Mutating a minibinder against a Clostridiales NUDIX protein

The target is a NUDIX domain-containing protein from a Clostridiales bacterium, and the sequence used may cover just one domain. Its site spans several strands, the surrounding loops and an acidic stretch of helix. All structures and effects below come from a prediction model and may not match real binding.

Target sequence: MDIVDVKFKEKEYSFHYRVVGVIVKDEKYLVQNIYGKDYYVLPGGHVRIGESSDDALIREIREELEIDILKNEFRLFCYHENIYEKDNRVEHWIEQYYIVNAKLEKDSWSFVENDIDGVKTLNYTFVTKEELKKIDLKPLKIKELIISEKFKGISHIVSDNRNVKK

Starting binder: MTFAEAIELYQANANDPEKREALMRQIRELLKSTTDPADRKTLERMLFRARKFSDQDDMEDAFFN

Modelled complex:
Amino acid sequence: MDIVDVKFKEKEYSFHYRVVGVIVKDEKYLVQNIYGKDYYVLPGGHVRIGESSDDALIREIREELEIDILKNEFRLFCYHENIYEKDNRVEHWIEQYYIVNAKLEKDSWSFVENDIDGVKTLNYTFVTKEELKKIDLKPLKIKELIISEKFKGISHIVSDNRNVKK
Amino acid sequence: MTFAEAIELYQANANDPEKREALMRQIRELLKSTTDPADRKTLERMLFRARKFSDQDDMEDAFFN
Repeated sequence: MDIVDVKFKEKEYSFHYRVVGVIVKDEKYLVQNIYGKDYYVLPGGHVRIGESSDDALIREIREELEIDILKNEFRLFCYHENIYEKDNRVEHWIEQYYIVNAKLEKDSWSFVENDIDGVKTLNYTFVTKEELKKIDLKPLKIKELIISEKFKGISHIVSDNRNVKK
Repeated sequence: MTFAEAIELYQANANDPEKREALMRQIRELLKSTTDPADRKTLERMLFRARKFSDQDDMEDAFFN
């Protein structure tokens, strides 16, 4: 077992642990979109067993952006708990959001691979804060933190649509 | 599985959440025996994209519903 994500799925509950990067270049923010979707998300991925979340971020950024980042080039700014019910299962997501000051030589690498017909493509682009206000970036609570530039300290955000008093 | 077969399998199954996990396993196995740098790059891109599609499919309910 060489690669194991920190996630599991059982009959009544599931768990996901991810890191997410808010990548900043020249006061613009990197967003990604899957072809055919009308919303945007931020780059990220699951933490692996035996991997710190900082190391997971470094790995995900290397895989996604092909750059190496140092620990002094990013900072955790949001810890997000997202809890909801789907098909009688409690879904429990923990996502750690980092602000990342990365030096990228490319302004965009929005590769649309048109040579693989019928397969979804990934598009990457840097947007200004004003452009960010006009697009549907998920999750909304994180978009709001970015727009308000609330990157100092660590925000603890809980999204729980099952939050009914006991 | 050959490189050409991996391309065809990717094109057929990358958009199918139920078949994508098997596709990813098959691509990872092919990578173990693939030495040509261009072929490796293509397989790595396909694997990366399949993983991102799976992540987005899993997260869609968390963000929309």

The 65-residue binder meets the site mainly through its third helix, with help from the first helix and the following loop. Each candidate is compared with the parent sequence, meaning the best design so far. Mutations are always in the binder, and target residues are labelled as such.

1. With Q11K+R49K+F53L in place, the binder plausibly binds better in the model, and this becomes the parent sequence. R49 pairs with target E113, whereas K49 hydrogen bonds to the backbone of target F111 and K120 and lies against V119, T121 and L122. L53 keeps target I34 and K120 but lets go of L122, and position 11 stays marginal. The closer seating of position 49 may explain the gain.

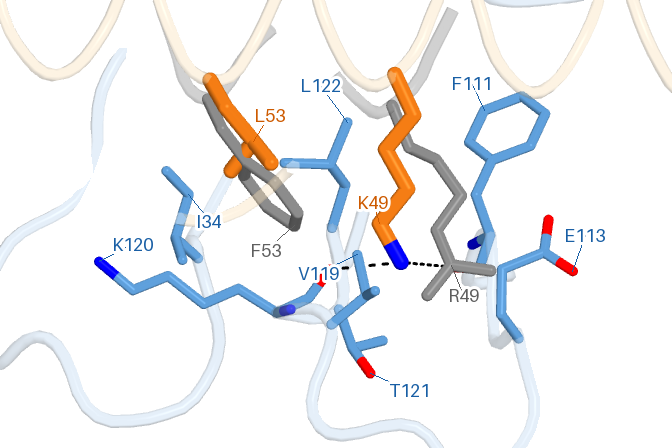
R49K and F53L near target F111, E113, K120 and L122, with old side chains gray, new ones orange and target residues blue. These views use one predicted model apiece and draw its polar contacts as dashes; the text counts only contacts that most of the models share.

2. As for K49H+A62S, the binder ends up with far better predicted binding, and both mutations carry forward. The histidine ring rests against target F111, V112 and L122 while keeping the hydrogen bond to the K120 backbone. S62 retains alanine's backbone bond to target N82. A flat, polar ring seems suited to a patch that mixes hydrophobic side chains with exposed backbone, though its contribution isn't isolated.

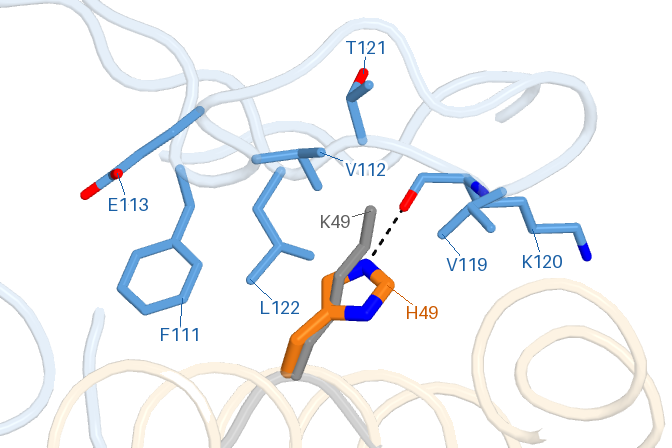
K49H beside target F111, V112, K120 and L122.

3. From what the model says, K11G+L53K likely diminishes binding sharply. Glycine gives up contact with target I116 and is a poor helix former. K53 trades hydrophobic contact with target I34 for a salt bridge to E113. Binder Y10 and N15 also lose their hold on target V119, so the new charge pair apparently cannot pay for a loosened loop.

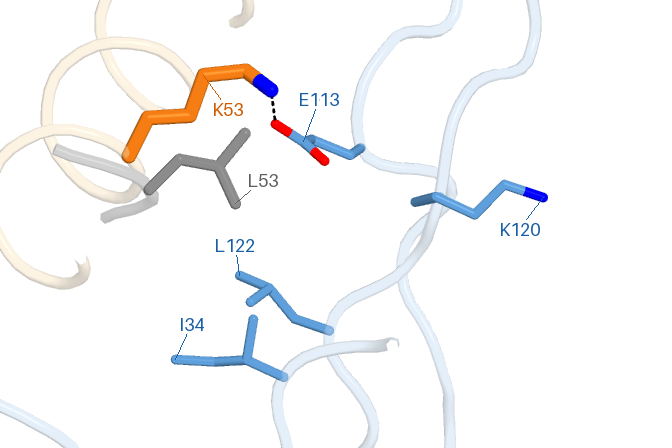
L53K with target I34, E113, K120 and L122.

4. The model estimates that A14W+R45E+R51W+D55K greatly weakens binding. It cannot place this binder reliably, so there are no new contacts to read. In the parent sequence, R45 pairs with target E66 and R51 with target E60 and E63, while A14 and D55 only graze the surface. Removing both arginines and facing an acidic patch with glutamate is a reasonable suspect.

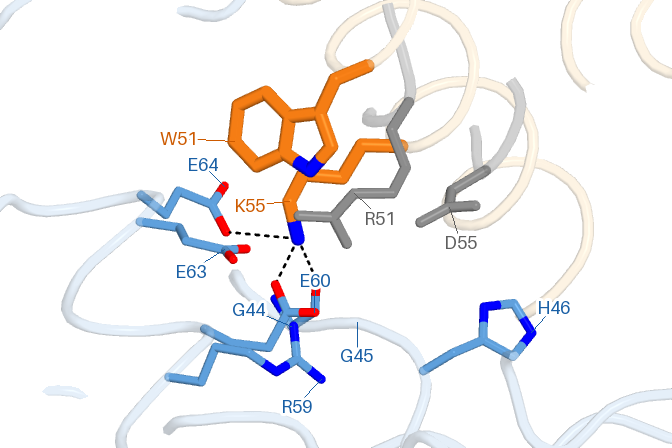
R51W and D55K near target G45, H46, E60 and E63.

5. When N15H+H49N+Q56L is introduced into the parent sequence, predicted binding declines. H15 loses asparagine's hydrogen bonds to the backbone of target G118 and K120. N49 hardly reaches the patch that the histidine ring covers. L56 still touches target I34 but cannot hydrogen bond to Y39. Each mutation removes a polar anchor, so any could contribute.

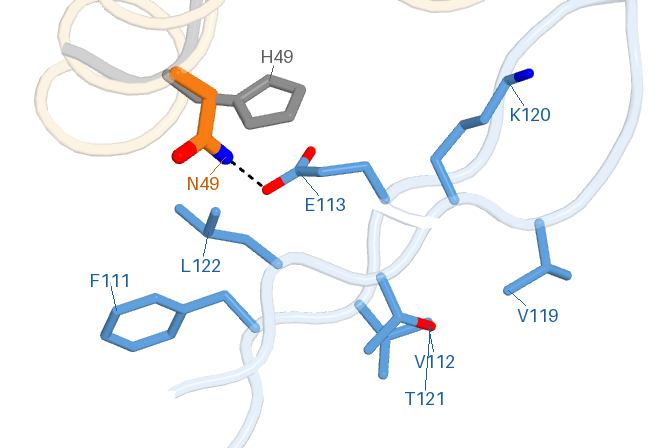
H49N among target F111, V112, K120 and L122.

6. With K41Y+D58E+F63L+N65Q in place, the modelled binder plausibly binds better, making this the new parent sequence. Y41 replaces a salt bridge to target E66 with a hydrogen bond and packing. The longer E58 leaves target W93 to pair with K7 and lie against H16. L63 keeps target Y39, V41 and K138 and adds P139. Q65 holds target Y84 and N161 but sheds several of asparagine's hydrogen bonds, so the gain may lie with the other mutations.

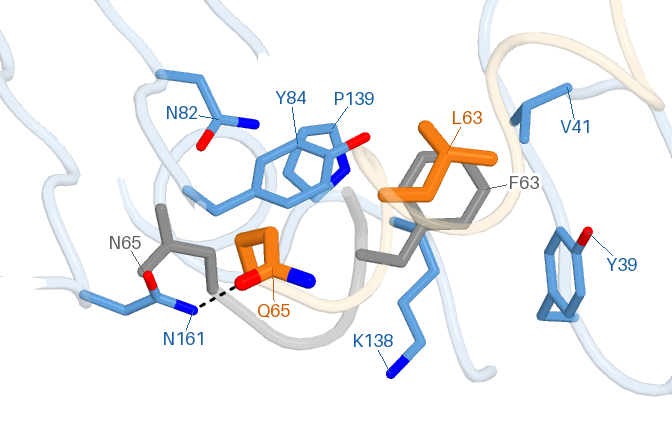
N65Q and F63L with target Y39, V41, Y84, K138 and N161.

7. As for R45T+Q56L+F64W, the binder is predicted to end up binding worse. Threonine seems too short to replace arginine's hydrogen bond to the target E63 backbone or its contact with E66. L56 again forfeits the bond to target Y39. W64 meets target Y39 and K138 just as phenylalanine does, so the bigger ring finds no new partner.

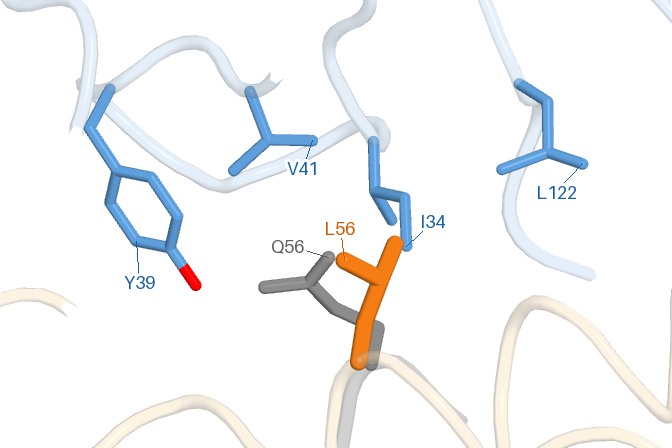
Q56L next to target I34, Y39 and V41.

8. According to the model, Y10F+F48I likely enhances binding, and both mutations join the parent sequence. F10 sits against target I116 and V119 as tyrosine does, a hydrophobic spot with no evident need for a hydroxyl. I48 keeps target E63 and exchanges E64 and L122 for F111. Binder R45 gains a salt bridge to target E66, and binder K52 one to target E60, perhaps because the smaller residue makes room.

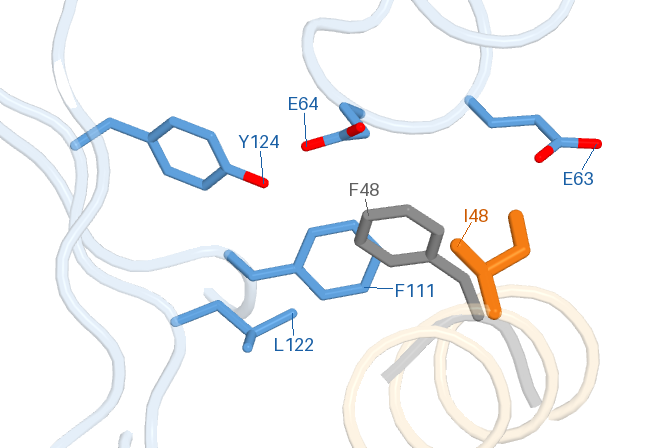
F48I near target E63, E64, F111 and L122.

9. The model estimates that H49S+Q65R diminishes binding. Serine still touches target F111 but loses L122 and the bond to the K120 backbone, and binder A14 and N15 slip off target V119. R65 lies against target N82 and Y84 without the hydrogen bond to N161. As with asparagine, a smaller residue at 49 seems unable to stand in for the ring.

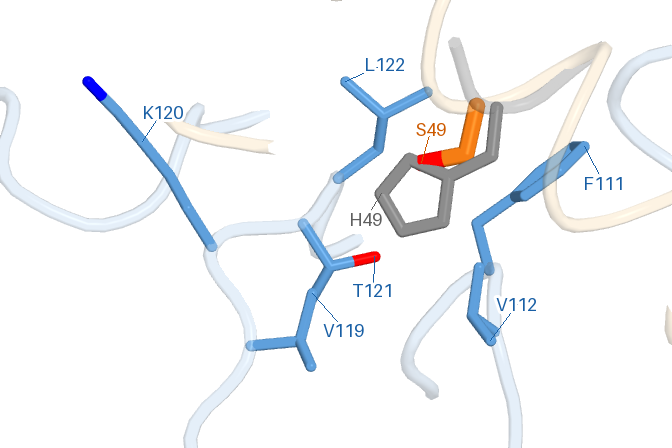
H49S with target F111, V119, K120 and L122.

10. When L63P+F64Y goes into the parent sequence, binding is expected to decline. P63 leaves target Y39, V41 and K138 for Y84, and Y64 keeps K138 but loses Y39. Proline lacks a backbone NH and may distort the end of the helix, which would fit binder S62 losing its backbone bond to target N82.

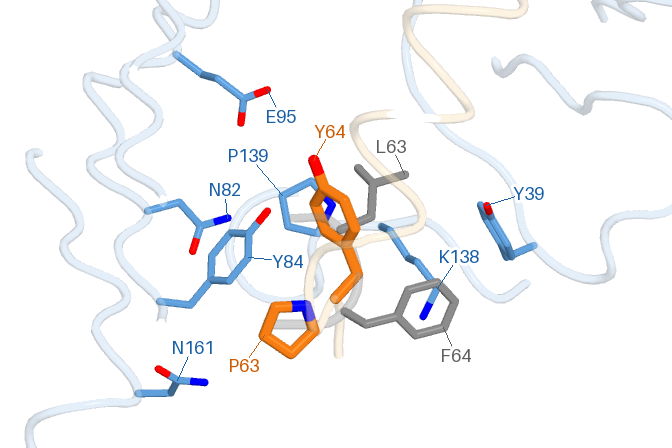
F64Y and L63P near target Y39, N82, Y84 and K138.

11. With R51S+L53N+M59R+E60G in place, the binder plausibly binds far worse, going by the prediction. S51 drops the salt bridges to target E60 and E63, G60 drops target K37 and Y39, and N53 loses K120. R59 gains a salt bridge to target E95 and a hydrogen bond to Y97, but brings positive charge close to target R18. Those additions don't appear to offset the losses.

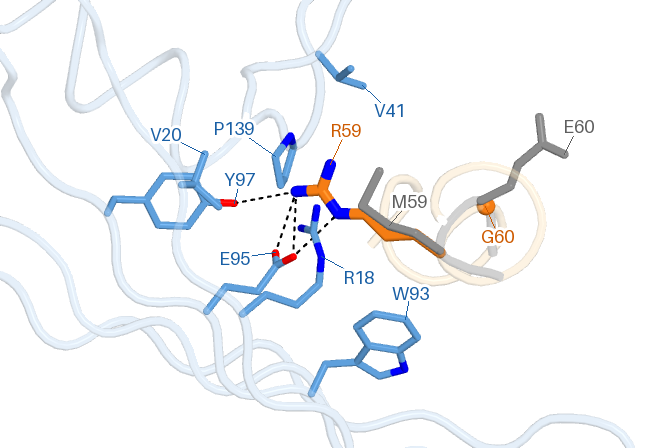
M59R and E60G with target R18, W93, E95 and Y97.

12. As for F10Y+R51L+E60A, predicted binding ends up worse. Y10 keeps target V119 but not I116, and neither L51 nor A60 makes lasting contact. The charge pairs removed in the previous candidate go missing here too. That suggests at least one of R51 and binder E60 is useful, even though R51 sits near the like charges of target R48 and R59.

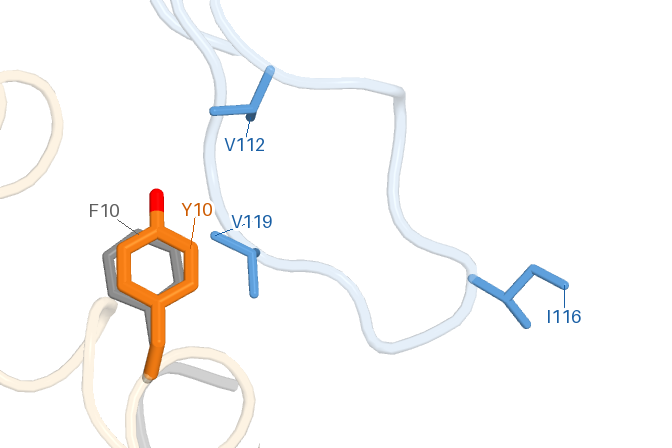
F10Y beside target V112, I116 and V119.

13. From what the model says, K52E+E58N likely weakens binding severely. No dependable bound arrangement emerges. The parent's K52 hydrogen bonds to the target G44 backbone and pairs with target E60 and E64, so glutamate there would presumably be repelled. N58 also removes the charge that pairs with target K7.

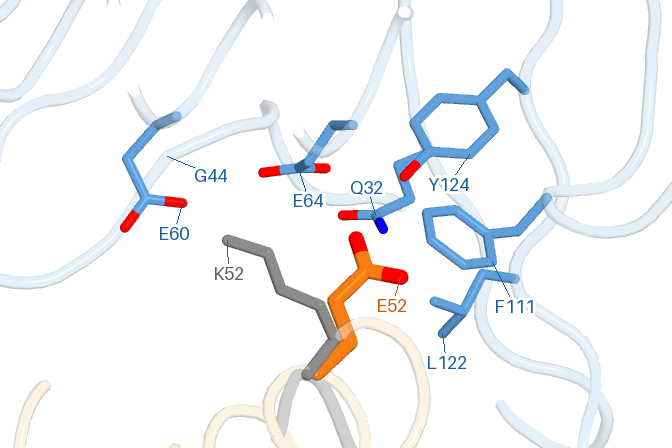
K52E, laid onto the earlier design's pose, near target G44, E60 and E64.

14. The model estimates that A14L+K52R+L53F+Q65E greatly diminishes binding. R52 keeps target E64 and finds Q32, but loses target G44 and E60. L14 only brushes target V119, and E65 loses Y84. F53 actually broadens its contact, adding target I34, T121 and L122. Positive charge alone may be insufficient at 52, where lysine's compact tip could fit better than arginine's broad one.

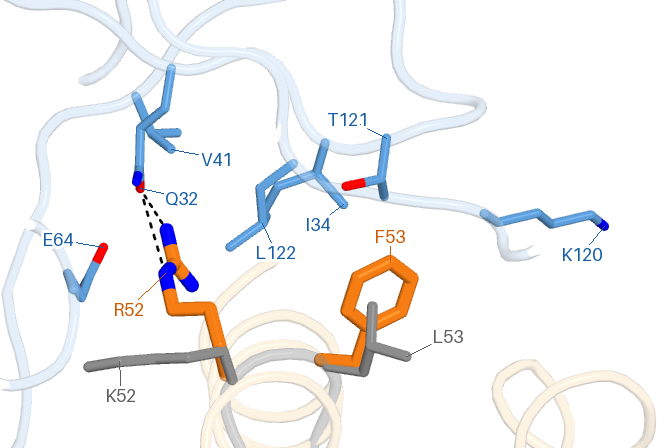
K52R and L53F among target Q32, I34, E64 and L122.

15. When F10V+K52L+E58H+Q65V is introduced, predicted binding falls steeply. L52 lies against target E64, F111 and L122 but can make none of lysine's polar bonds. V10 scarcely reaches target I116 and V119, H58 loses K7 and H16, and V65 touches N161 without a hydrogen bond. An uncharged residue among glutamates is a likely liability, though it isn't tested alone.

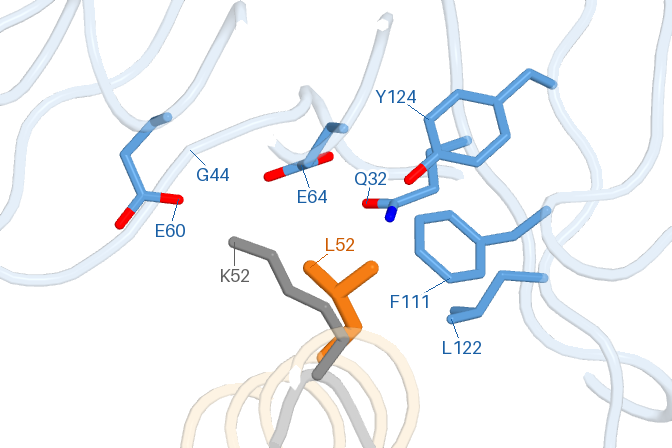
K52L with target G44, E60, E64, F111 and L122.

16. With E58H+E60P+D61A+F64V in place, the modelled binder plausibly binds much worse. The acidic residues that pair with target K7, K37 and K86 all disappear. H58 settles against target W93, P60 and A61 touch Y84, and V64 loses Y39. Packing seems a poor substitute for that charge matching, and proline may also disrupt the helix.

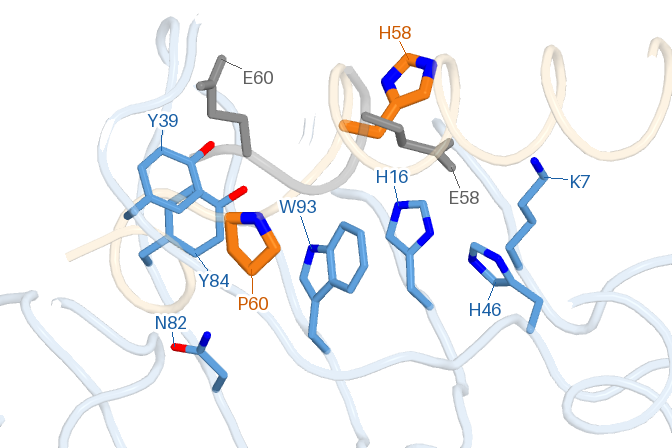
E58H and E60P near target K7, H16, Y39, Y84 and W93.

17. As for N15D+I48K+M59V, the binder is expected to end up binding far worse. D15 keeps the bond to the target K120 backbone but loses G118, perhaps because aspartate lacks asparagine's side-chain donor. K48 abandons target E63 and F111 to pair with E66, while binder R45 loses its E63 backbone bond and its packing against E66. V59 keeps target R18 and W93, although valine is less comfortable in a helix than methionine.

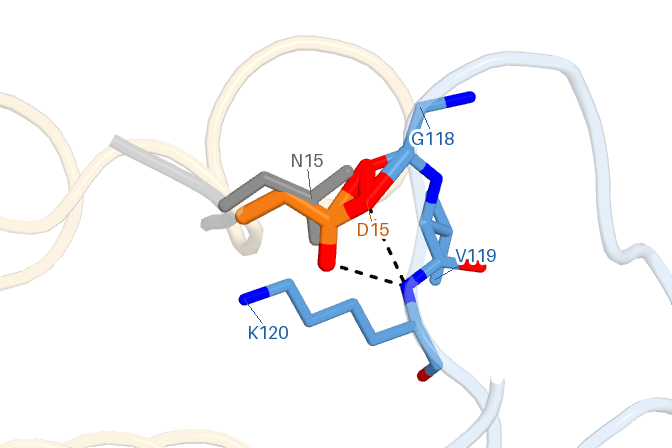
N15D beside target G118, V119 and K120.

18. According to the model, E58D+Q65N likely leaves binding about the same, and the parent sequence stays. The shorter D58 loses the salt bridge to target K7. N65 hydrogen bonds to target N82 and the backbone of I83 and S159, in place of glutamine's bond to N161. These reversions may cancel out, or neither may matter much.

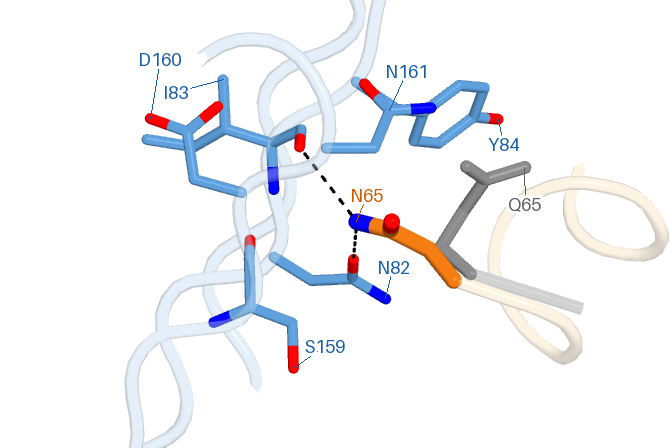
Q65N with target N82, I83, Y84, S159 and N161.

19. The model estimates that H49T+E58S+D61V sharply reduces binding. The binder shifts on the target. T49 touches target T121 and L122 but loses F111 and the K120 backbone bond, while S58 and V61 give up the salt bridges to target K7 and K86. Binder A14 and N15 also leave target V119. Weakening anchors at separate parts of the site may be what lets the binder move.

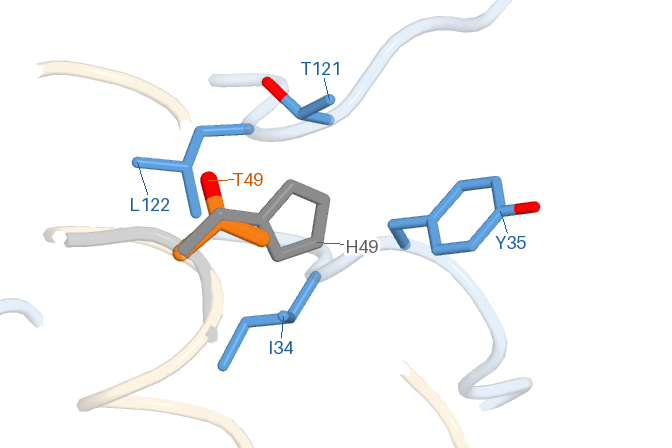
H49T near target I34, Y35, T121 and L122, with the old binder laid onto the new pose.

The best design overall is candidate 8, which has a confidently modelled interface and far better predicted binding than the start. It carries Y10F+Q11K+K41Y+F48I+R49H+F53L+D58E+A62S+F63L+N65Q.

Final binder: MTFAEAIELFKANANDPEKREALMRQIRELLKSTTDPADRYTLERMLIHARKLSDQDEMEDSLFQ

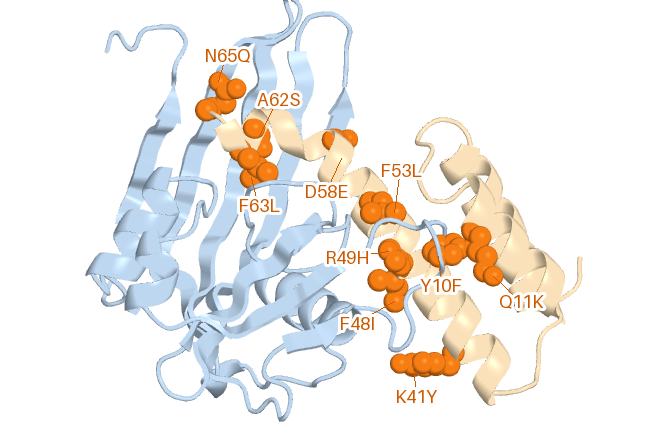
The whole final complex, with the target pale blue, the binder pale orange and side chains that differ from the start as orange spheres.

So what does this target want? Since mutations always come in groups, assignments to single positions are inferences. Around target F111 to L122, the predictions favor histidine at binder position 49, asparagine at 15 to bond with the loop backbone, an aromatic residue at 10, and modest hydrophobic side chains at 48 and 53. Opposite target E60, E63, E64 and E66, they favor arginine at 45 and 51 and specifically lysine at 52, with tyrosine fitting at 41.

Toward the binder's C-terminus the preferred charge flips: acidic residues at 60 and 61 meet target K37 and K86, while glutamate at 58 reaches K7 but looks less essential. Q56 supplies a hydrogen bond to target Y39, and M59, L63 and F64 provide hydrophobic contact. Serine fits at 62, and either amide seems acceptable at 65.

The predictions disfavor replacing K52, shrinking H49, stripping the complementary charges, putting proline in the third helix, and loosening the grip on the target loop around V119.